Interviewer: How does a nanobody grip a largely helical surface where acidic side chains sit among nonpolar ones, when burying a charge costs it its water? That is the problem posed by this site on a DUF6455 domain-containing protein from Gemmobacter.

The target is: MLANPRTQAHIQLMTRMARVVGADLDHLGDAEWSVALERCCACANPGSCEDWLDDNSDGAPQPPRFCPNRKLMTAAAG

The starting nanobody, our current lead, is: QVQLVESGGSLVQPGGSLRLSCAASGRTSDLIYMGWFRQAPGKEREFVAAINWNRGRTNYADSAKGRFTLSRDNTKNTVYLQMNSLKPDDTAVYYCAATENYIRPGLGEFWQYWGQGTQVTVSS

A model of the two together, with the target as the first chain:
Amino acid sequence: MLANPRTQAHIQLMTRMARVVGADLDHLGDAEWSVALERCCACANPGSCEDWLDDNSDGAPQPPRFCPNRKLMTAAAG
Amino acid sequence: QVQLVESGGSLVQPGGSLRLSCAASGRTSDLIYMGWFRQAPGKEREFVAAINWNRGRTNYADSAKGRFTLSRDNTKNTVYLQMNSLKPDDTAVYYCAATENYIRPGLGEFWQYWGQGTQVTVSS
């Protein structure tokens, strides 16, 4: 059974953020990936995330400060 | 939208070999993973193998390791599953799958695109 639409939407946002900042999430272990998704699903700012991603589609050095995965994404971009 | 077409499923004897193909078409430039799942009658669909589309890194289920090899053709948007030393337990419908997202490849619920499946039957 497919993940529910809300979870799928957050997986898409998380992947988009990784692409924008140059993070390679293929290297995350299962536990790290699950925590990252959980943070994204609990994020209070999904609309602001989407707006920021649209505004930064050409790339950015790090996620916005409100992103709960900011540290993880920055580390995965190195 | 991405479409996946499997081919190569057949009846083979135990110990035999079979090569499955999956061709991806449509908007394929953003794919991160392609892979194979299988489902035997009365069982849940289970992970077989996945490949990172651009980097070539492969992951196999324990039941596939040492017997199955997943590879890709860089120029044709196609993945191949070479299955050797086939056993009756390998009998299933094999499904090609693909996704544009970073996911845990072993969990089918996160994969976006699915083929219609190809039947593999291993029987004397």
């Amino acid at each position: 059974m497919l993940a529910n639409p809300r979870t799928q939407a957050h997986i898409q946002l998380m992947t988009r953020m990784a692409r924008v900042v140059g993070a390679d999430l293929d290297h995350l272990g299962d536990a790290e990936w699950s925590v990252a998704l959980e943070r994204c699903c609990a994020c209070a700012n999904p609309g602001s995330c989407e707006d920021w991603l649209d505004d930064n589609s050409d790339g950015a050095p790090q996620p916005p400060r409100f992103c709960p995965n900011r540290k993880l994404m920055t580390a995965a971009a190195g | 939208q991405v479409q996946l077409v499997e081919s190569g499923g057949s009846l083979v004897q135990p110990g035999g070999s079979l090569r499955l193909s999956c061709a991806a078409s449509g908007r394929t430039s953003d794919l991160i993973y392609m892979g194979w799942f299988r489902q035997a009658p009365g069982k849940e669909r289970e992970f077989v193998a996945a490949i990172n589309w651009n980097r070539g890194r492969t992951n196999y289920a324990d039941s596939a390791k040492g017997r199955f090899t997943l590879s890709r053709d860089n120029t044709k948007n196609t993945v191949y599953l070479q299955m050797n030393s086939l056993k009756p337990d390998d009998t299933a419908v094999y499904y090609c799958a693909a996704t544009e997202n970073y996911i845990r490849p072993g969990l089918g619920e996160f994969w976006q695109y699915w083929g219609q499946g190809t039947q593999v039957t291993v029987s004397s």

Designer: It takes polar partners as well as close packing. Every structure and change in binding I describe is computed, not measured. Numbering runs sequentially along each chain, and all mutations are in the binder.

Interviewer: Take p.Tyr33Arg with p.Arg104Tyr. Tyr33 hydrogen-bonds to target Asp26 and rests against it. Arg104 forms a salt bridge with target Asp30, lies against its Trp33 and hydrogen-bonds to its Ser34. Keep or toss?

Designer: Toss; predicted binding worsens greatly. No reliable pose emerges, and neither mutation can be blamed individually.

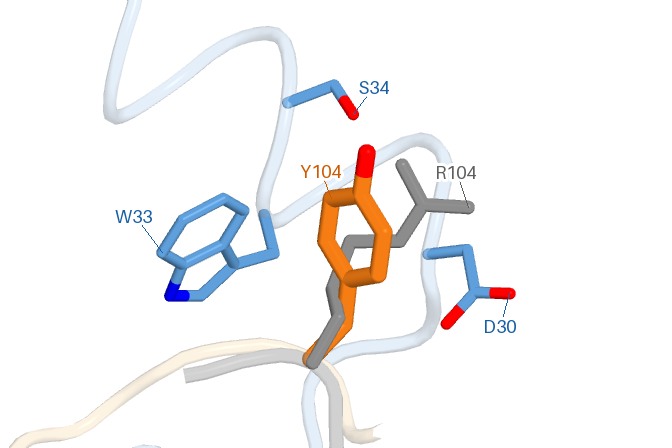
Binder p.Arg104Tyr, old side chain gray and new orange, with target Asp30, Trp33 and Ser34 in blue. In every panel, a dashed line is a polar contact in that particular model; the text goes by what most predictions agree on, which may be fewer bonds.

Interviewer: Now p.Tyr33Thr replaces that same tyrosine, while p.Asn101Tyr replaces a residue touching target Ile11 and Gln12. Briefly, the effect on binding?

Designer: They severely impair it in the prediction. The complex is too uncertain for me to read its contacts.

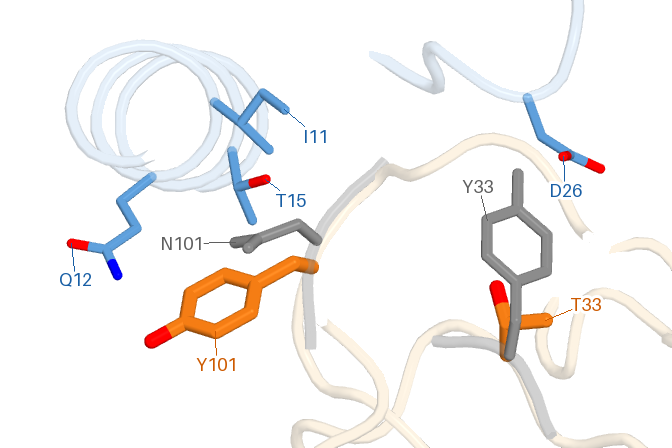
Binder p.Asn101Tyr and p.Tyr33Thr with target Ile11, Gln12, Thr15 and Asp26.

Interviewer: Binder Glu109 shares a backbone hydrogen bond with target Ala3. Would p.Glu109Ile disrupt binding?

Designer: No, modelled binding looks undisturbed. Isoleucine only grazes target Ala3 and Gln8, so that bond seems dispensable. The current lead stays.

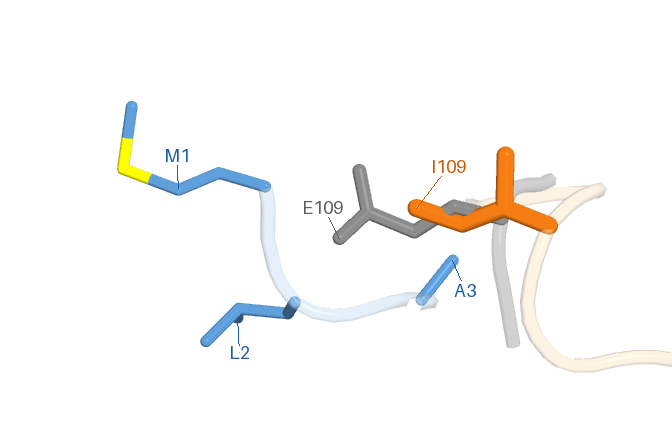
Binder p.Glu109Ile with target Met1, Leu2 and Ala3.

Interviewer: And p.Asn101Asp alone, where asparagine meets target Ile11 and Gln12: keep or toss?

Designer: Toss; computed binding falls sharply, with no dependable pose. The shape hardly changes, so the likely cost is burying a charge or losing the amide.

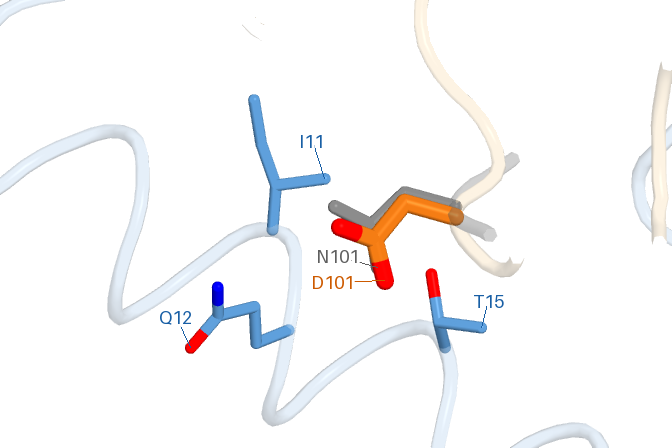
Binder p.Asn101Asp with target Ile11, Gln12 and Thr15.

Interviewer: Binder Ile32 leans on target Arg19, and binder Tyr33 holds target Asp26. What do p.Ile32Leu and p.Tyr33His do to binding?

Designer: They are predicted to impair it. Leucine keeps the packing and histidine the hydrogen bond, but histidine no longer rests against target Asp26, which also loses its salt bridge to binder Arg57. A looser hold on that aspartate may be responsible.

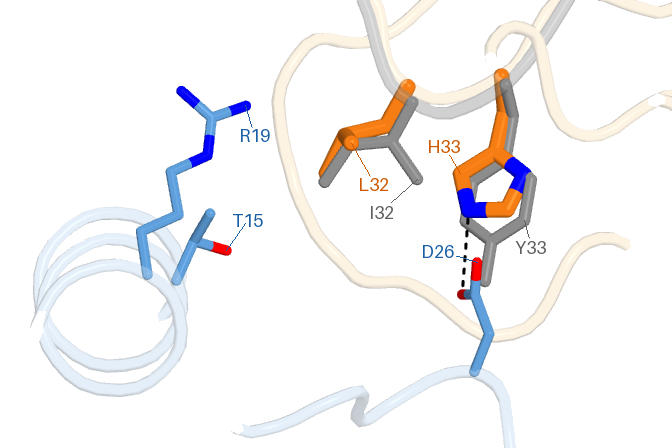
Binder p.Ile32Leu and p.Tyr33His with target Thr15, Arg19 and Asp26.

Interviewer: Would p.Asn101Tyr with p.Glu109Gly disrupt binding? The asparagine touches target Ile11 and Gln12, the glutamate target Ala3.

Designer: Yes, expected binding weakens. Tyrosine retains only target Gln12, and glycine brushes target Leu2. Binder Phe110 loses target Ala3 and Trp33, and binder Tyr102 trades its hydrogen bond to that tryptophan for packing. These losses apparently outweigh a new bond from binder Arg104 to the backbone of target Leu28.

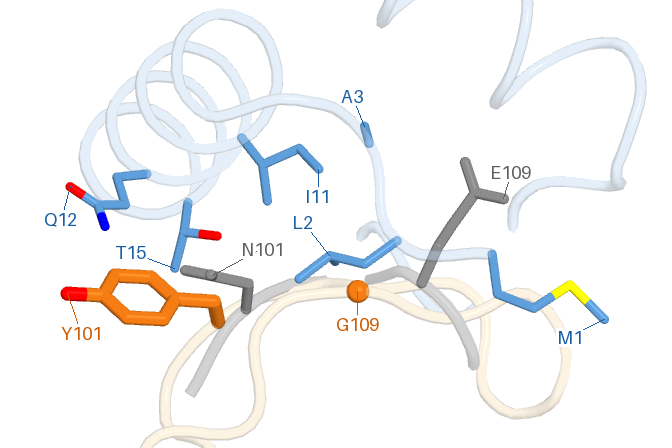
Binder p.Asn101Tyr and p.Glu109Gly with target Leu2, Ala3, Ile11 and Gln12.

Interviewer: Consider p.Asn101Gly, removing that same amide, with p.Phe110Ile, replacing a ring set against target Ala3, Ile11 and Trp33. Keep or toss?

Designer: Toss; predicted binding is far worse, and the placement is uncertain. Shrinking both neighbours of target Ile11 may remove too much packing.

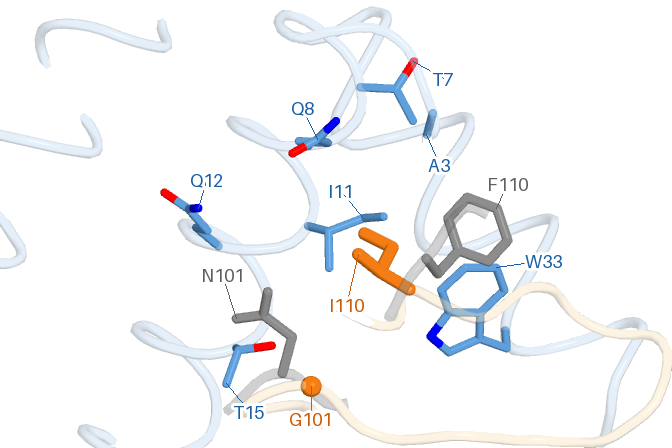
Binder p.Phe110Ile and p.Asn101Gly, laid onto the earlier pose, with target Ala3, Ile11, Gln12 and Trp33.

Interviewer: Binder Gly106 and Leu107, in the CDR3 loop, have no lasting target contact. Briefly: p.Gly106Ser plus p.Leu107Ile, and binding?

Designer: They improve it in the model, making this mutant the current lead. Neither engages the target, but binder Asn52 now packs against target Asp26, and binder Glu109 against target Met1. Together they may steady the loop, since serine is less flexible than glycine and isoleucine branches near the backbone.

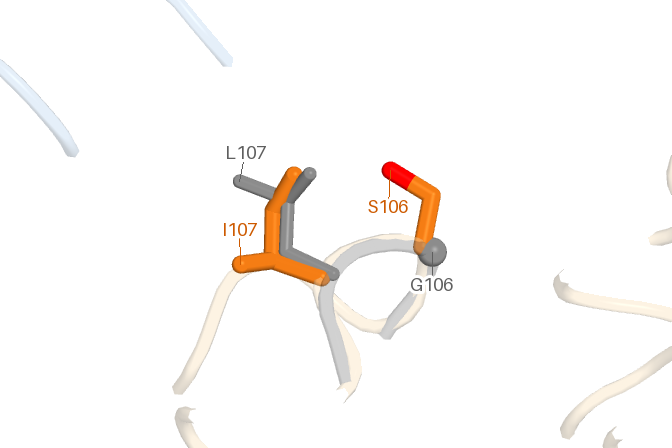
Binder p.Gly106Ser and p.Leu107Ile, with no target residue close enough to draw.

Interviewer: The backbone of binder Asp30 bonds to target Arg19, while binder Arg104 engages the target's Asp30, Trp33 and Ser34. Would p.Asp30Trp with p.Arg104Trp disrupt binding?

Designer: Yes, computed binding is badly disrupted, leaving no trustworthy pose. Both mutants that swap this arginine for an aromatic fare poorly, suggesting its charge matters, though neither isolates it.

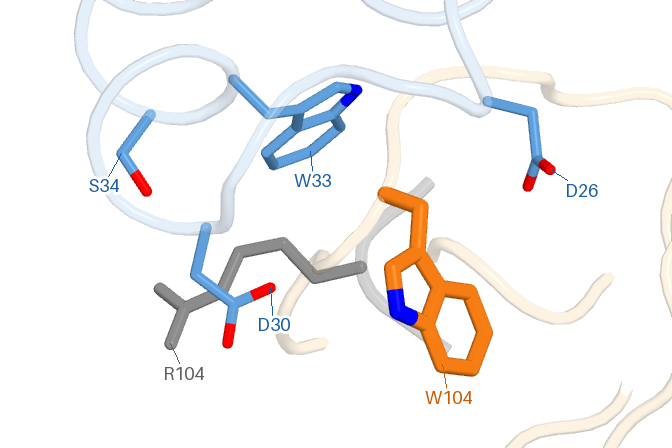
Binder p.Arg104Trp, laid onto the earlier pose, with target Asp26, Asp30, Trp33 and Ser34.

Interviewer: Binder Arg55 pairs with target Asp24 and hydrogen-bonds to target His27. Combine p.Arg55Tyr with p.Tyr33His, at the contact with target Asp26: keep or toss?

Designer: Toss; modelled binding drops steeply. Histidine keeps the hydrogen bond, and the new tyrosine lies against target Asp24 without a salt bridge. The recently gained packing disappears, as does binder Arg57's bond to the target Asp26 backbone. Again, I suspect a weakened hold on that aspartate.

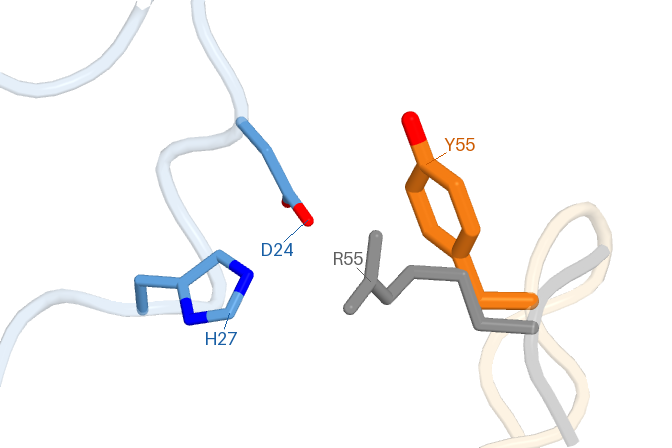
Binder p.Arg55Tyr with target Asp24 and His27.

Interviewer: Binder Asn54 makes no persistent target contact. What does p.Asn54Ser do to binding?

Designer: Essentially nothing, by prediction, so it is not adopted. Serine finds no partner either, which probably explains the tolerance.

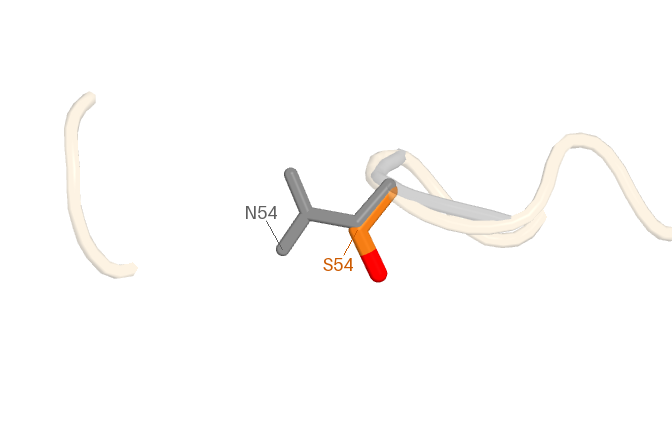
Binder p.Asn54Ser, with no target residue close enough to draw.

Interviewer: Binder Glu109 now touches target Met1 and Leu2, besides bonding to target Ala3. Would p.Glu109Asp disrupt binding?

Designer: No, expected binding is about the same. Aspartate preserves those contacts, so length seems unimportant here, although binder Asn52 stops packing against target Asp26. Glutamate stays.

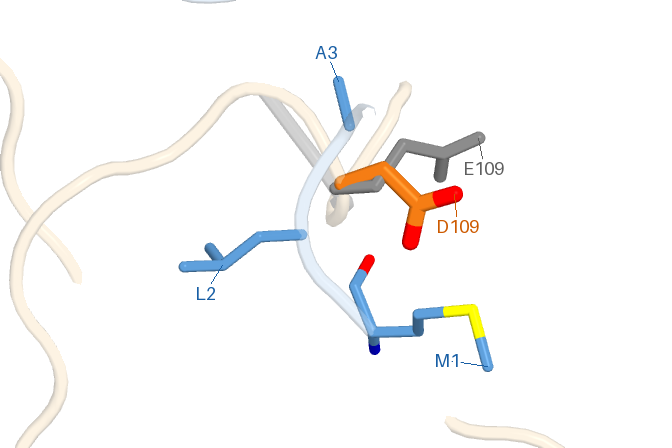
Binder p.Glu109Asp with target Met1, Leu2 and Ala3.

Interviewer: Then p.Tyr33Asp alone, replacing the ring and hydroxyl that meet target Asp26. Keep or toss?

Designer: Toss; predicted binding worsens. Aspartate makes no stable contact, binder Arg57 loses its salt bridge, and binder Asn52 and Tyr102 lose some packing, though binder Asn101 gains target Thr15. A short acid presumably makes a poor partner for another acid.

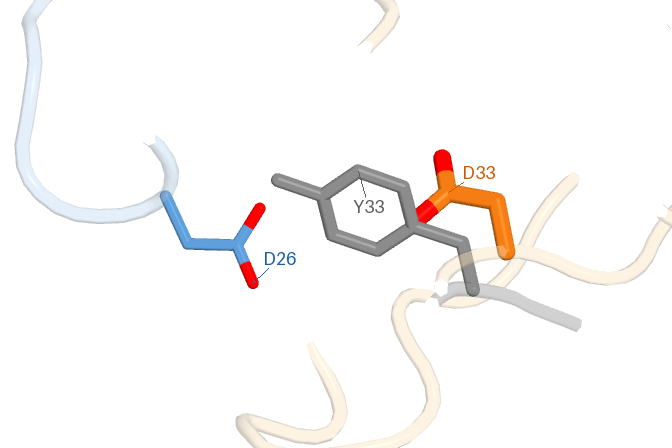
Binder p.Tyr33Asp with target Asp26.

Interviewer: Binder Tyr102 nestles among target Thr15, Ala18, Asp24, Leu25 and Asp26, with backbone hydrogen bonds to target Thr15 and Trp33. Briefly: p.Tyr102Phe and binding?

Designer: No appreciable effect is predicted, and the current lead stands. Phenylalanine retains all those contacts, suggesting that the ring and backbone do the work.

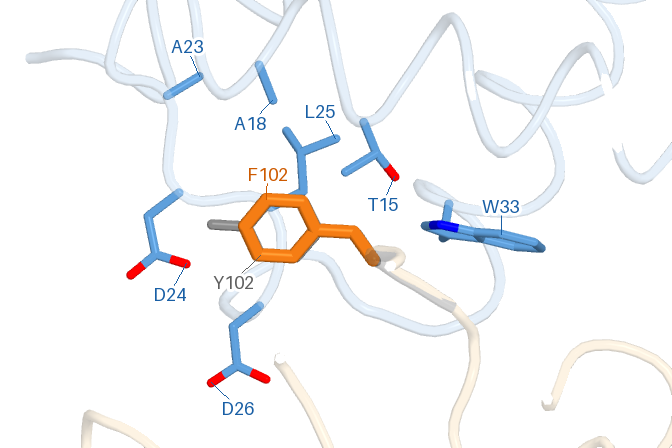
Binder p.Tyr102Phe with target Thr15, Ala18, Asp24, Leu25, Asp26 and Trp33.

Interviewer: Would p.Phe110Trp disrupt binding, where phenylalanine meets target Ala3, Ile11 and Trp33?

Designer: Yes, severely, in the model. Yet tryptophan keeps those neighbours and adds target Leu37, so the contacts don't explain it.

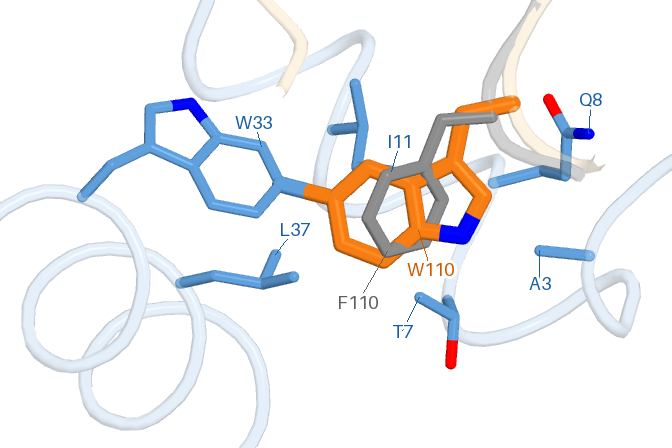
Binder p.Phe110Trp with target Ala3, Ile11, Trp33 and Leu37.

Interviewer: What about p.Tyr33Phe, at the tyrosine that bonds to target Asp26? Keep or toss?

Designer: Toss; computed binding is much weaker. Phenylalanine scarcely reaches the aspartate, though binder Arg57 gains a hydrogen bond to target His27. Unlike at binder position 102, the hydroxyl appears crucial, probably as a donor to the carboxylate.

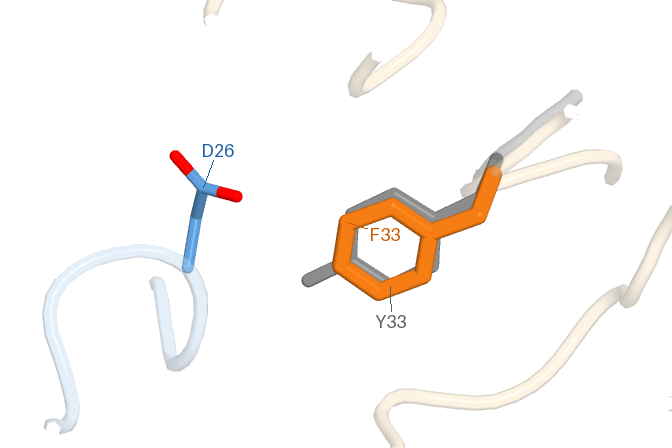
Binder p.Tyr33Phe with target Asp26.

Interviewer: Back to binder Arg55, partner of target Asp24 and His27. How does p.Arg55Ser affect binding?

Designer: It improves predicted binding, and this mutant becomes the current lead. Serine gives up both interactions and only skims target Asp26, so contacts alone don't account for it. Perhaps immobilizing and dehydrating the arginine costs more than its bonds repay.

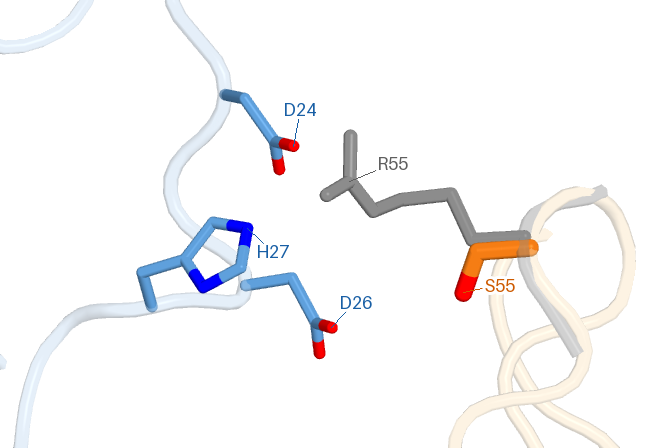
Binder p.Arg55Ser with target Asp24, Asp26 and His27.

Interviewer: Binder Pro105 has no consistent contact with the target. Would p.Pro105Leu disrupt binding?

Designer: No, it enhances modelled binding and joins the current lead. Leucine has no regular partner either. Removing proline's backbone constraint might let CDR3 settle more comfortably.

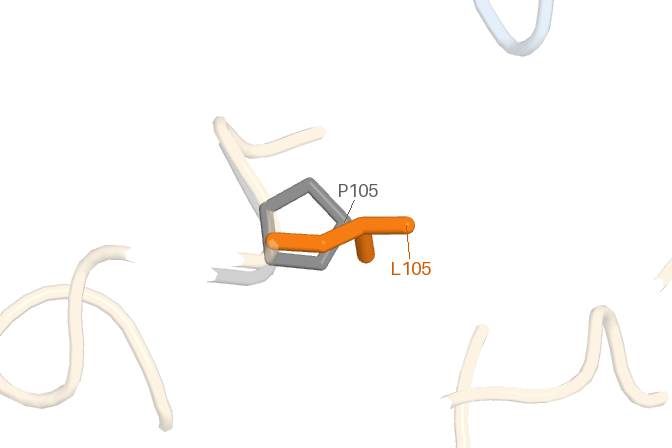
Binder p.Pro105Leu, with no target residue close enough to draw.

Interviewer: Binder Tyr33 still bonds to and rests against target Asp26. Keep or toss p.Tyr33Glu?

Designer: Toss; expected binding worsens greatly. Glutamate puts a negative charge beside the aspartate, probably repelling it. Binder Ile32 also loses target Arg19, and binder Asn101 loses target Gln12.

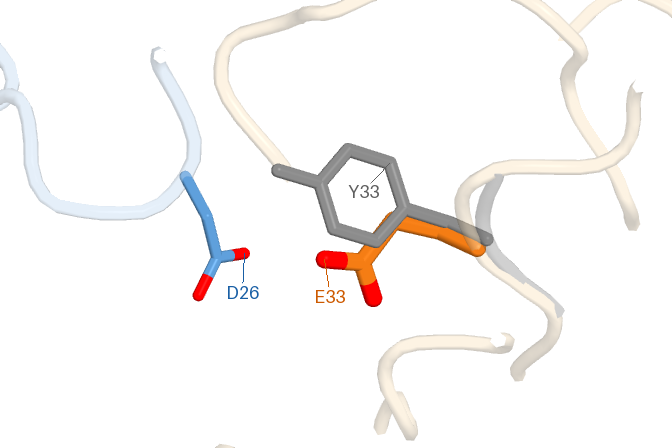
Binder p.Tyr33Glu with target Asp26.

Interviewer: Which design comes out best overall?

Designer: The one carrying p.Arg55Ser, p.Pro105Leu, p.Gly106Ser and p.Leu107Ile. It is predicted to bind far better than the start, with a confidently modelled interface.

Its sequence is: QVQLVESGGSLVQPGGSLRLSCAASGRTSDLIYMGWFRQAPGKEREFVAAINWNSGRTNYADSAKGRFTLSRDNTKNTVYLQMNSLKPDDTAVYYCAATENYIRLSIGEFWQYWGQGTQVTVSS

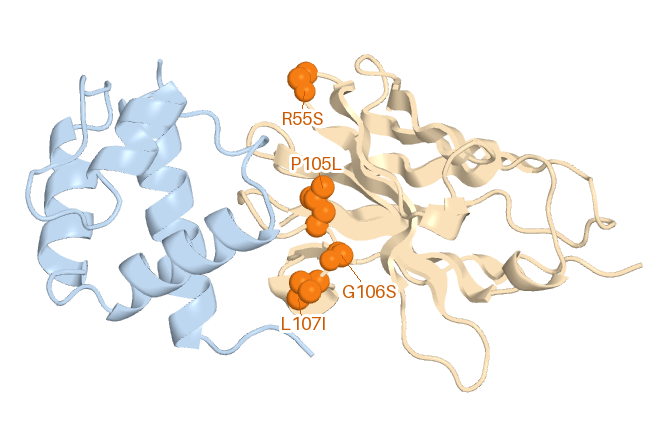
The final complex, target pale blue and binder pale orange, with side chains that differ from the start as orange spheres.

Interviewer: So what does this target want from a binder?

Designer: The predictions favor meeting target Asp26 with binder Tyr33, hydroxyl included, and positively charged Arg57. They favor the binder's neutral Asn101 against target Ile11 and Gln12, either tyrosine or phenylalanine at binder position 102, and binder Phe110 against target Ile11 and Trp33. Binder Arg104 opposite target Asp30 looks worth retaining, on less direct evidence.

They disfavor acids at binder positions 33 and 101, phenylalanine at 33 and tryptophan at 110, while 54 and 109 tolerate the single mutations tried. The predicted gains come from leaving the main contact residues alone and changing their surroundings: a small serine at 55, and leucine, serine and isoleucine at 105 through 107.